The binder covers a patch of β-strands and neighboring loops on the bacterial small ribosomal subunit protein uS9. It is a nanobody, and its starting form also touches the target's C-terminal end. All structures and binding outcomes here are computed, and none has been measured.

Target sequence: MRNVVYYATGRRKESTARVFLKPGKGEIFINDKPLDEYFRMREAYRIKVRKPLEVLGILSKYRVDAYVKGGGTTGQADAVSLGLARALASISDEYKKILRKYDLLTRDSREVERKHYNKHKARKAHQWHKR

Starting nanobody: QVQLQESGGGLVQAGGSLRLSCAASGHTSFIDPMGWFRQAPGKEREFVGAIRALTGRTSYADSVKDRFTISRDNAKNTVYLEMNNLKPEDTAVYYCAAMVLRLRRPGILEEETYWGQGTQVTVSS

This is the structural model for those sequences.
């Protein structure tokens, strides 16, 4: 059985995120840990990661698996948010338009500066996902 | 296409150990995760454990946690299942499974699960 997975990367300073997006129930994992575990002490980072889904009104529609490396936790949260936004944007032009409206597709500090910056429940196959 | 070949099954006494191997061959697709399922007679196939190539992280069913260990040799596209302190209820056909990701176009992948033929593990009391 074949399933579509939307994939994108995000980068922020020394942090890189690889984001895999597929139909789900709103699960979000970072390096195979639940989002609330990975950024346990940092609510602002959890909010930042969820933001692309929130502005689209789809917090419970997709499963997100993100893999980060490099940088500090701030950069990692930014990288995931950007990768997620880019993966979402590849789903539809409507998503892309909204994401751009909220400046969630802006990728690096140079672009930010220029803009006056004030930025997946297997069928049995679902068993593959971390439980 | 991707082909999975299990080996290492057999008959072992309760309390014993056994090591299963699963080698993936064929198409040069990205494979992540790889894992093990098992099916006892008259029961549904159940999850045993899996390993992620990208992170090396493992996950296990509660029934085998602390007794089974999964490892992977990425260079050989081979996953291993070390089974310790085996119990008669571990008797089953063990299946290797691999989730294969293929590029369909930029930003879009297809994933498909491939299964091995299974290897019998029998634990005598």
């Amino acid at each position: 059985m074949r399933n579509v997975v939307y994939y994108a990367t995000g980068r922020r300073k020394e942090s890189t995120a690889r984001v895999f997006l597929k139909p789900g129930k709103g699960e979000i994992f970072i390096n195979d840990k639940p989002l609330d575990e990975y950024f346990r002490m940092r609510e602002a980072y959890r909010i930042k990661v969820r933001k692309p889904l929130e502005v689209l009104g789809i917090l419970s529609k997709y499963r997100v698996d993100a893999y980060v490396k490099g940088g500090g936790t701030t950069g990692q949260a930014d990288a995931v948010s950007l990768g997620l936004a880019r993966a979402l944007a590849s789903i539809s032009d409507e998503y892309k338009k909204i994401l751009r409206k909220y400046d969630l597709l802006t990728r690096d500090s140079r672009e930010v500066e220029r803009k006056h910056y004030n930025k997946h429940k297997a069928r049995k196959a679902h068993q593959w996902h971390k439980r | 296409q991707v082909q999975l070949q299990e080996s290492g099954g057999g008959l072992v006494q309760a309390g014993g150990s056994l090591r299963l191997s699963c080698a993936a061959s064929g198409h040069t697709s990205f494979i992540d995760p790889m894992g093990w399922f098992r099916q006892a007679p008259g029961k549904e196939r159940e999850f045993v454990g899996a390993i992620r190539a990208l992170t090396g992280r493992t996950s296990y069913a509660d029934s085998v946690k602390d007794r089974f260990t999964i490892s992977r040799d990425n260079a050989k596209n081979t996953v291993y299942l070390e089974m310790n302190n085996l119990k008669p209820e571990d008797t089953a056909v063990y299946y290797c499974a691999a989730m294969v990701l293929r590029l369909r176009r930029p930003g879009i992948l297809e994933e498909e699960t491939y299964w091995g033929q299974g290897t019998q593990v029998t634990v005598s009391s």

Residues are numbered sequentially along each chain, not by an antibody scheme. Each mutant is compared with the working design, the best one so far.

## Aspartate in CDR1

What happens when the nanobody changes from P to D at position 33? Computed binding goes down sharply. P33 lies against the target's W128, whereas the mutant cannot be placed reliably on the target. A carboxylate may be a poor partner for that indole ring, and losing proline may also loosen the loop. The starting design stays.

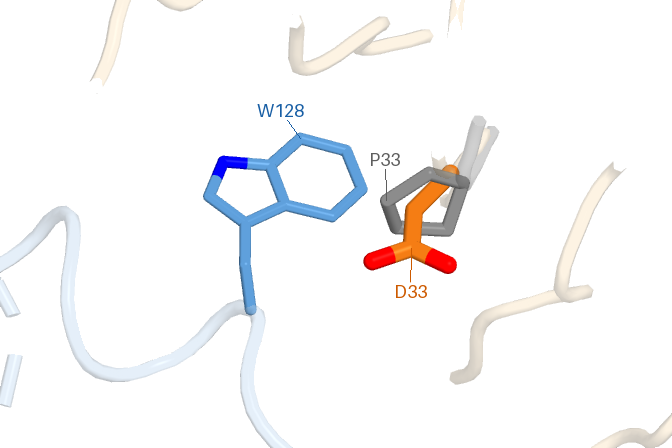
P to D at position 33, laid onto the earlier pose near the target's W128, with the old side chain gray, the new one orange and target residues blue. Only one of the repeated predictions is pictured each time, with dashes for its possible hydrogen bonds; a bond that most other predictions lack is treated as absent in the text.

## Leucine at position 107

How does G to L at position 107, in CDR3, fare? It comes out behind in the prediction. The backbone of G107 hydrogen-bonds to that of the target's Y7, and with leucine no dependable pose emerges. Such close pairing may need glycine's small size or flexibility, so G107 is kept.

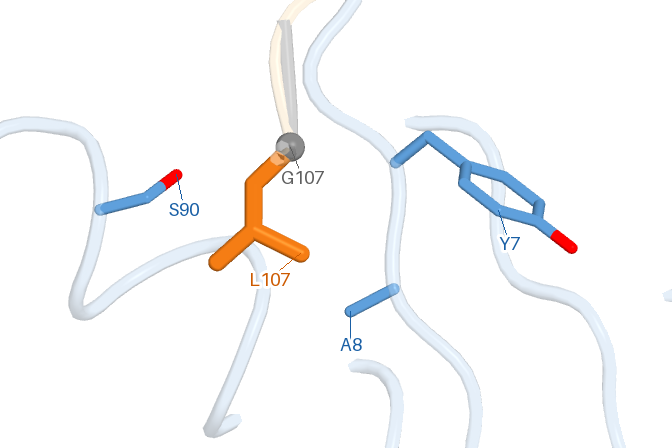
G to L at position 107, with the target's Y7, A8 and S90.

## Positions 34 and 101

What follows from M to Y at position 34, in CDR1, with L to V at position 101, in CDR3? The pair is predicted to be strongly deleterious and is dropped. M34 only grazes the target's W128, and L101 only grazes its V5 and F20. The mutant's pose is uncertain, and such light contacts do not explain so large a loss. Position 34 usually points into a nanobody's core, where tyrosine might fit poorly.

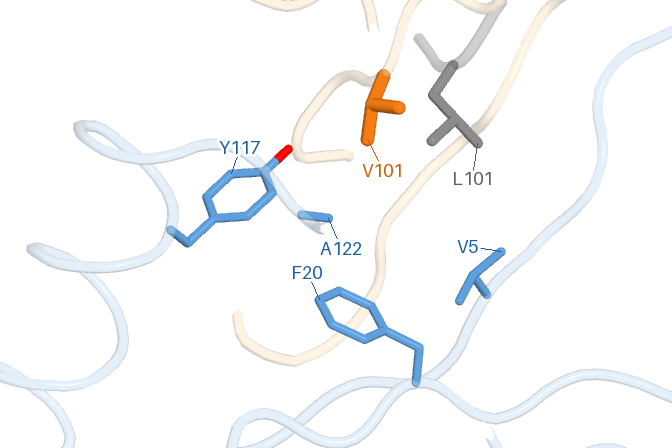
L to V at position 101, with the target's V5, F20, Y117 and A122.

## Two polar side chains

Where do T to M at position 55, in CDR2, and E to I at position 112, in CDR3, lead? Computed binding goes down, and neither is kept. T55 rests on the target's N31 and Y67 and hydrogen-bonds to its D32. E112 lies against the target's M1 and R2, forming a salt bridge with the latter. The hydrophobic replacements cannot supply those polar bonds, but with no reliable pose, neither can be singled out.

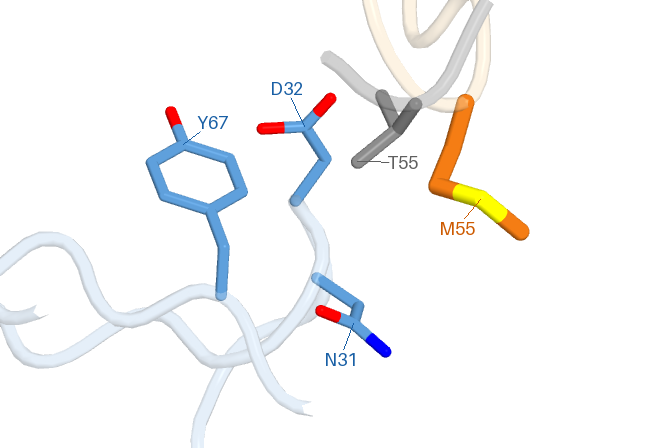
T to M at position 55, with the target's N31, D32 and Y67.

## Tryptophan at position 113

What does T to W at position 113, in CDR3, do? It is predicted to be about neutral. T113 merely brushes the target's M1, and although the pose moves, W113 finds no lasting partner. A large ring seems to offer little without a surface to cover. The starting design remains the working design.

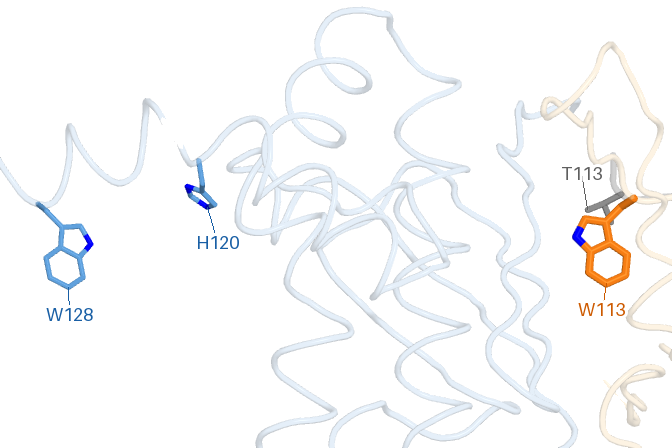
T to W at position 113, with the target's H120 and W128.

## Two valines

How does the complex respond to F to V at position 30, in CDR1, with L to V at position 109, in CDR3? The mutant is predicted to destabilize it greatly and is set aside. F30 has only a glancing contact with the target's R18. L109 pairs its backbone with the target's V5 and lays its side chain on Y7 and F20. Valine may be too short to cover those rings, though the mutant has no trustworthy pose and either change could contribute.

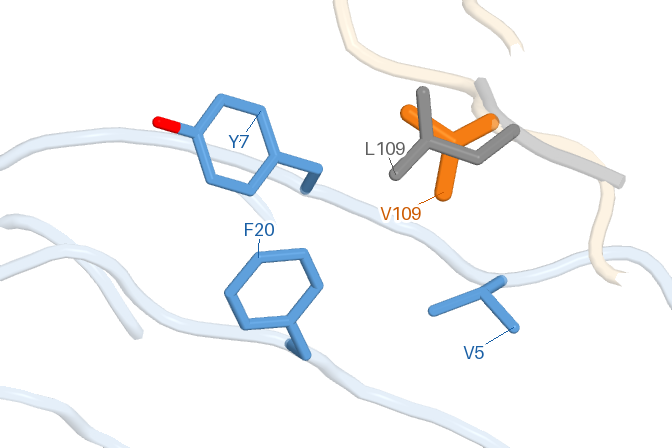
L to V at position 109, with the target's V5, Y7 and F20.

## Phenylalanine in CDR2

What is the effect of L to F at position 54? Computed binding goes up, and this mutant becomes the working design. L54 contacts only the target's Y67, while F54 spans R18, F20 and Y67. A broad ring plausibly suits this surface of aromatic side chains and a flat arginine head.

The nanobody's F30 now also settles on the target's Y7 and F20, and its L101 on V5, although its R57 leaves the target's D32. One change thus appears to improve the fit of the other loops too.

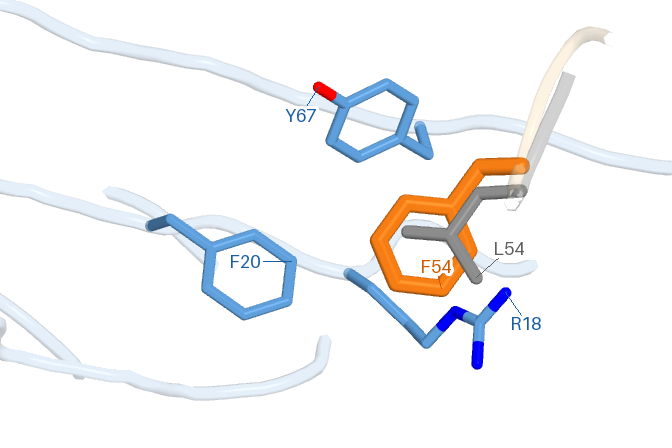
L to F at position 54, with the target's R18, F20 and Y67.

## Two isoleucines in CDR3

What comes of M to I at position 99 with R to I at position 104? The pair is predicted to be beneficial, and both changes join the working design. Neither position holds a steady contact with the target just before or after the change, so the contacts do not explain the gain. An effect on the loop's shape is possible.

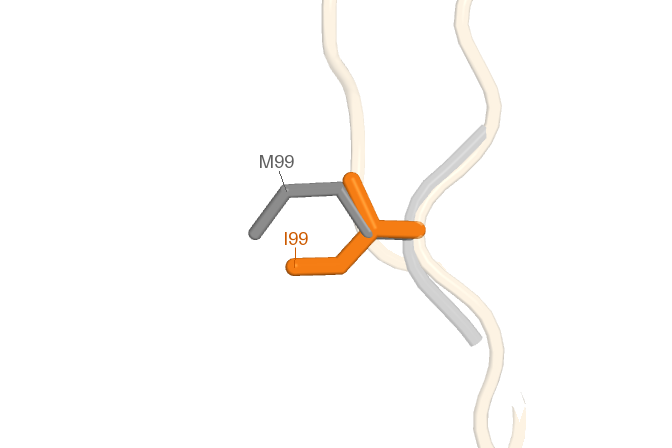
M to I at position 99, with no target residue close enough to be drawn.

## Serine at 30, isoleucine at 54

How does the design take F to S at position 30 with F to I at position 54? It comes out far behind in the prediction, so both rings stay. F30 covers the target's Y7 and F20, and F54 covers R18, F20 and Y67, but neither replacement keeps a stable contact. The binder shifts, with its R52 no longer resting on the target's D32, nor its T55 on N31 and D32. The rings together may hold these neighbors in place.

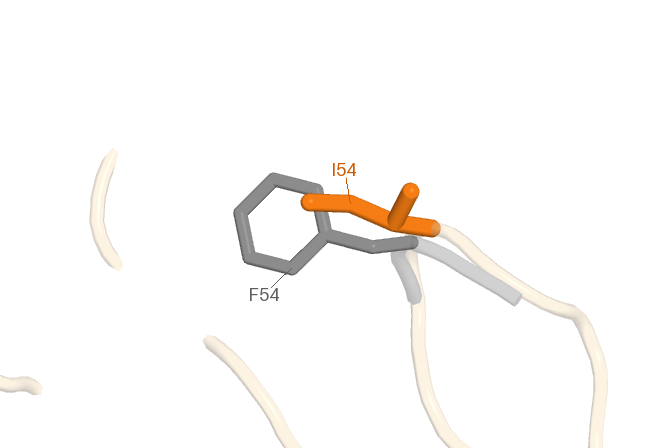
F to I at position 54, with the old binder laid onto the new pose and no target residue close enough to be drawn.

## Positions 54 and 106

What about F to L at position 54 with P to I at position 106, in CDR3? Computed binding goes down, and the working design stands. L54 retains the target's Y67 but gives up R18 and F20, and the nanobody's F30 comes off Y7 and F20. Position 106 has no regular contact either way. This largely reverses the contacts gained with F54, which suggests the missing ring matters, though losing proline may add to the cost.

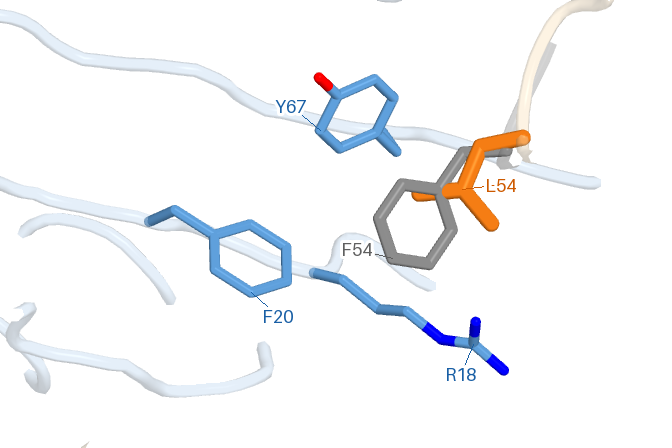
F to L at position 54, with the target's R18, F20 and Y67.

## Positions 30 and 112

What results from F to V at position 30 with E to D at position 112? The mutant is predicted to destabilize the complex and is not kept. D112 preserves both the packing and the salt bridge that E112 has with the target's R2. V30, however, loses the target's Y7 and F20 and only skims R18. The lost aromatic packing is the likelier cause, though the changes are not tested separately.

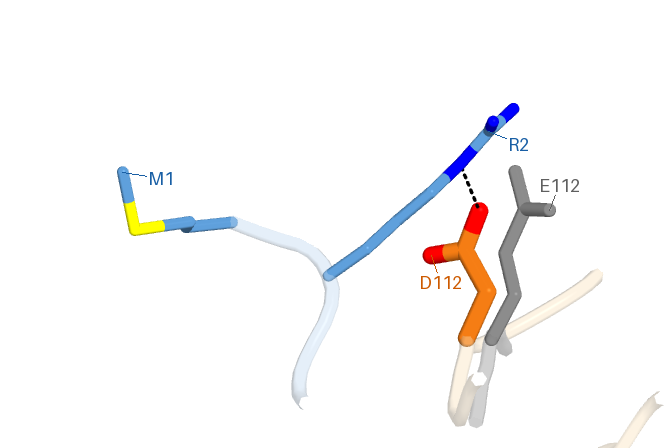
E to D at position 112, with the target's M1 and R2.

## Two acidic side chains

How do D to I at position 32, in CDR1, and E to R at position 111, in CDR3, perform together? Computed binding goes down steeply, and both are discarded. The nanobody's D32 just reaches the target's Y67, while I32 has no steady partner. R111 keeps the packing and backbone bond that E111 makes with the target's N3, but loses V5 and the salt bridge to K22.

The pose also moves, taking the nanobody's E110 and E112 off the target's R2. A positive side chain probably suits this basic corner poorly.

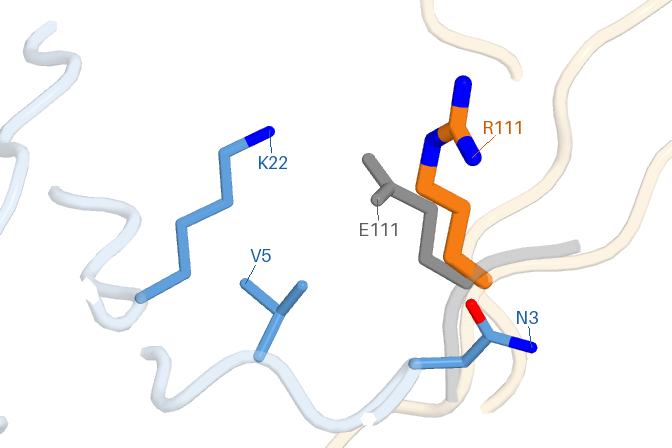
E to R at position 111, with the target's N3, V5 and K22.

## Tyrosine at position 32

What does D to Y at position 32 do by itself? It is predicted to be deleterious, so aspartate stays. The nanobody's D32 has a faint contact with the target's Y67, and the larger Y32 establishes no steady one. So small a difference in contacts leaves the loss largely unexplained.

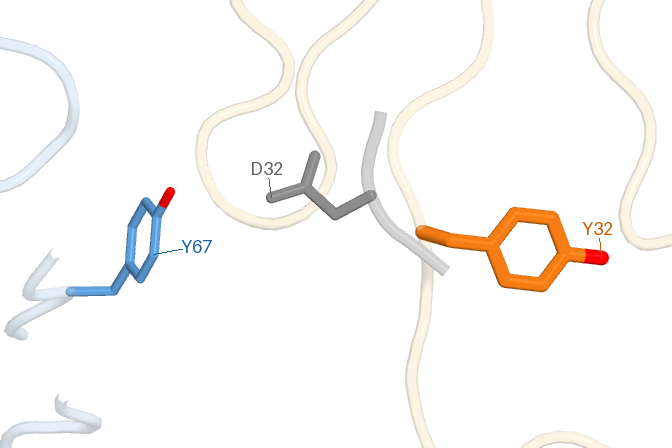
D to Y at position 32, with the target's Y67.

## Larger residues at 30 and 55

What happens with F to W at position 30 and T to R at position 55? The mutant falls far behind in the prediction and is dropped. W30 keeps the target's Y7 but loses F20. R55 loses the packing of T55 on the target's N31, D32 and Y67, along with the hydrogen bond to D32, despite having a charge that could complement it. The nanobody's F54 also trades R18 and F20 for N31. The added bulk may disrupt a close fit.

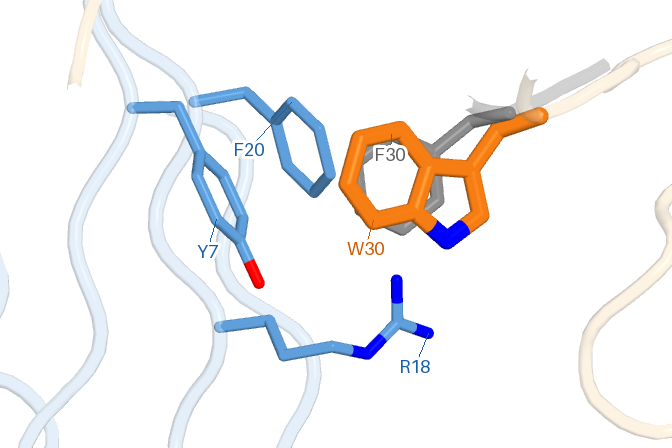
F to W at position 30, with the target's Y7, R18 and F20.

## Positions 53 and 112

Where do A to W at position 53, in CDR2, and E to T at position 112 leave the design? It comes out ahead in the prediction, and both changes enter the working design. Position 53 has no steady target contact as either residue, and T112 gives up the packing and salt bridge of E112 with the target's R2. Meanwhile, the nanobody's D32 gains a hydrogen bond to the target's Y67.

The gain may be indirect and cannot be credited to either change alone. It does suggest that the salt bridge at 112 is dispensable.

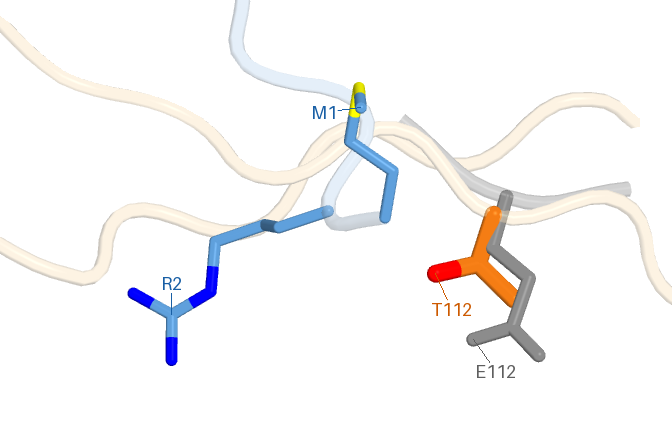
E to T at position 112, with the target's M1 and R2.

## Aromatic rings at 32 and 101

What is the outcome of D to Y at position 32 with L to F at position 101? Computed binding goes down by a wide margin, and neither is kept. Y32 loses the aspartate's hydrogen bond to the target's Y67. F101 touches the target's V5 and F20 just as L101 does, but the nanobody's L109 and E111 stop packing against V5. The ring may crowd these neighbors, adding to the cost that tyrosine shows alone.

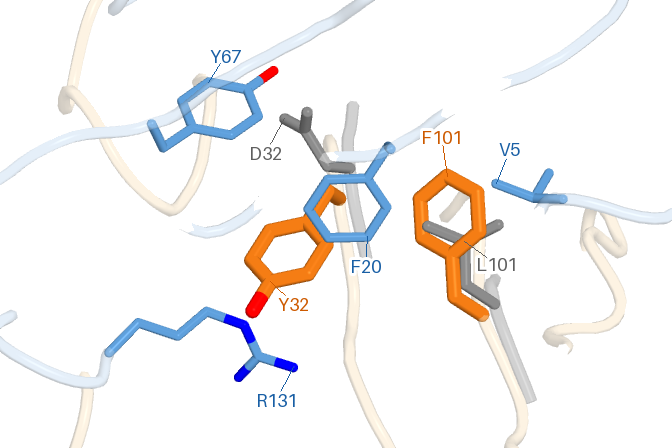
L to F at position 101 and D to Y at position 32, with the target's V5, F20, Y67 and R131.

## Positions 32 and 108

How does D to Y at position 32 fare alongside I to V at position 108, in CDR3? The pair is predicted to be deleterious, and the working design is unchanged. V108 rests on the target's Y6 as I108 does. Y32 keeps the hydrogen bond to the target's Y67, packs against it, and also bonds to the target's D32.

Elsewhere, the nanobody's R57 gains contact with the target's like-charged K33, and its R52 loses a hydrogen bond to Y67. These rearrangements, or valine's smaller surface, may offset the new contacts.

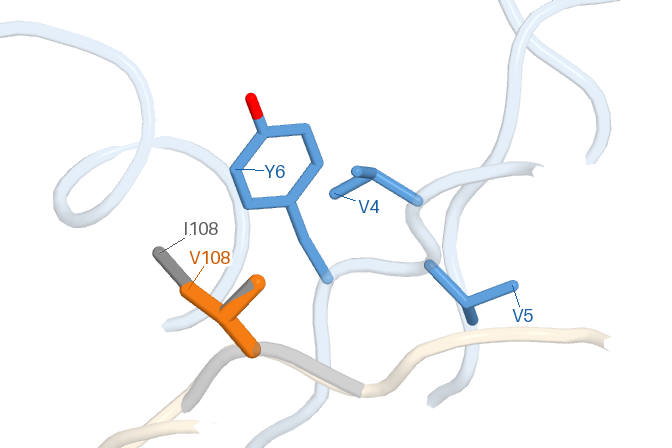
I to V at position 108, with the target's V4, V5 and Y6.

## Positions 54 and 111

What follows from F to I at position 54 with E to R at position 111? The mutant is predicted to destabilize the complex severely and is set aside. I54 keeps the target's Y67 but exchanges F20 for R18. R111 holds on to the target's N3 but loses V5, and the salt bridge with K22 gives way to two positive charges close together. The nanobody's E110 also leaves the target's R2. Charge repulsion and the missing ring may both contribute.

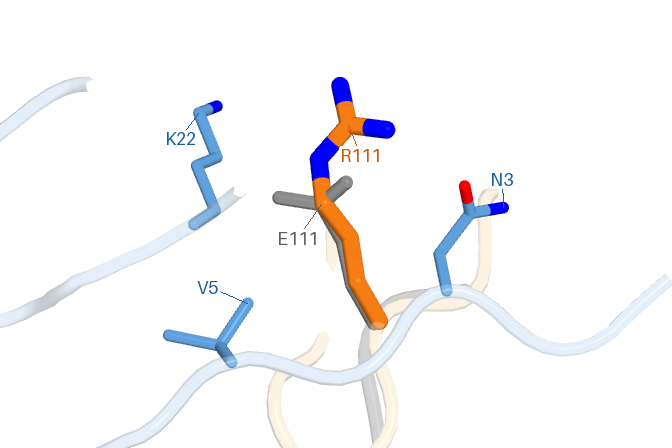
E to R at position 111, with the target's N3, V5 and K22.

## What this target wants

The best design overall carries A to W at position 53, L to F at position 54, M to I at position 99, R to I at position 104 and E to T at position 112. It comes out far ahead of the start in the prediction, with a confidently modelled interface that no longer includes the target's C-terminal end.

Final nanobody: QVQLQESGGGLVQAGGSLRLSCAASGHTSFIDPMGWFRQAPGKEREFVGAIRWFTGRTSYADSVKDRFTISRDNAKNTVYLEMNNLKPEDTAVYYCAAIVLRLIRPGILEETTYWGQGTQVTVSS

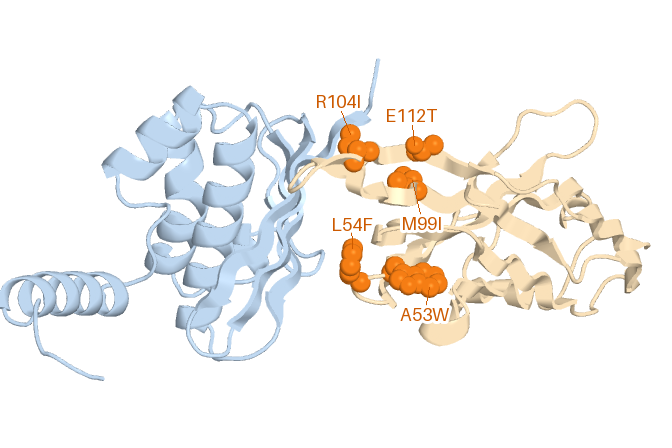
The whole final complex, with the target pale blue, the binder pale orange and the side chains that differ from the start as orange spheres.

The predictions favor a CDR3 that runs along the target's N-terminal strand, with the backbones of G107, L109 and E111 bonded to the target's Y7, V5 and N3. Position 107 does better as glycine than as leucine. Hydrophobic side chains fill in around this pairing: L101 on the target's V5 and F20, I108 on Y6, and L109 on V5, Y7 and F20. At the basic corner, the favored design sets E111 against the target's K22, and E110 and I104 against R2. Position 112 need not be acidic.

On the target's aromatic patch, the predictions favor phenylalanine at binder positions 30 and 54, which together cover Y7, F20 and Y67. The evidence is most direct for F54. Beside it, the target's D32 is met by the binder's R52, T55 and R57, while the binder's R52 and D32 hydrogen-bond to the target's Y67.

The predictions argue against tyrosine at binder position 32 and, in the starting design, aspartate at 33. From paired changes, and so less certainly, they also disfavor arginine at 111, long side chains at 55, valine or phenylalanine at 101, valine at 109, and replacing the phenylalanine at 30 or 54.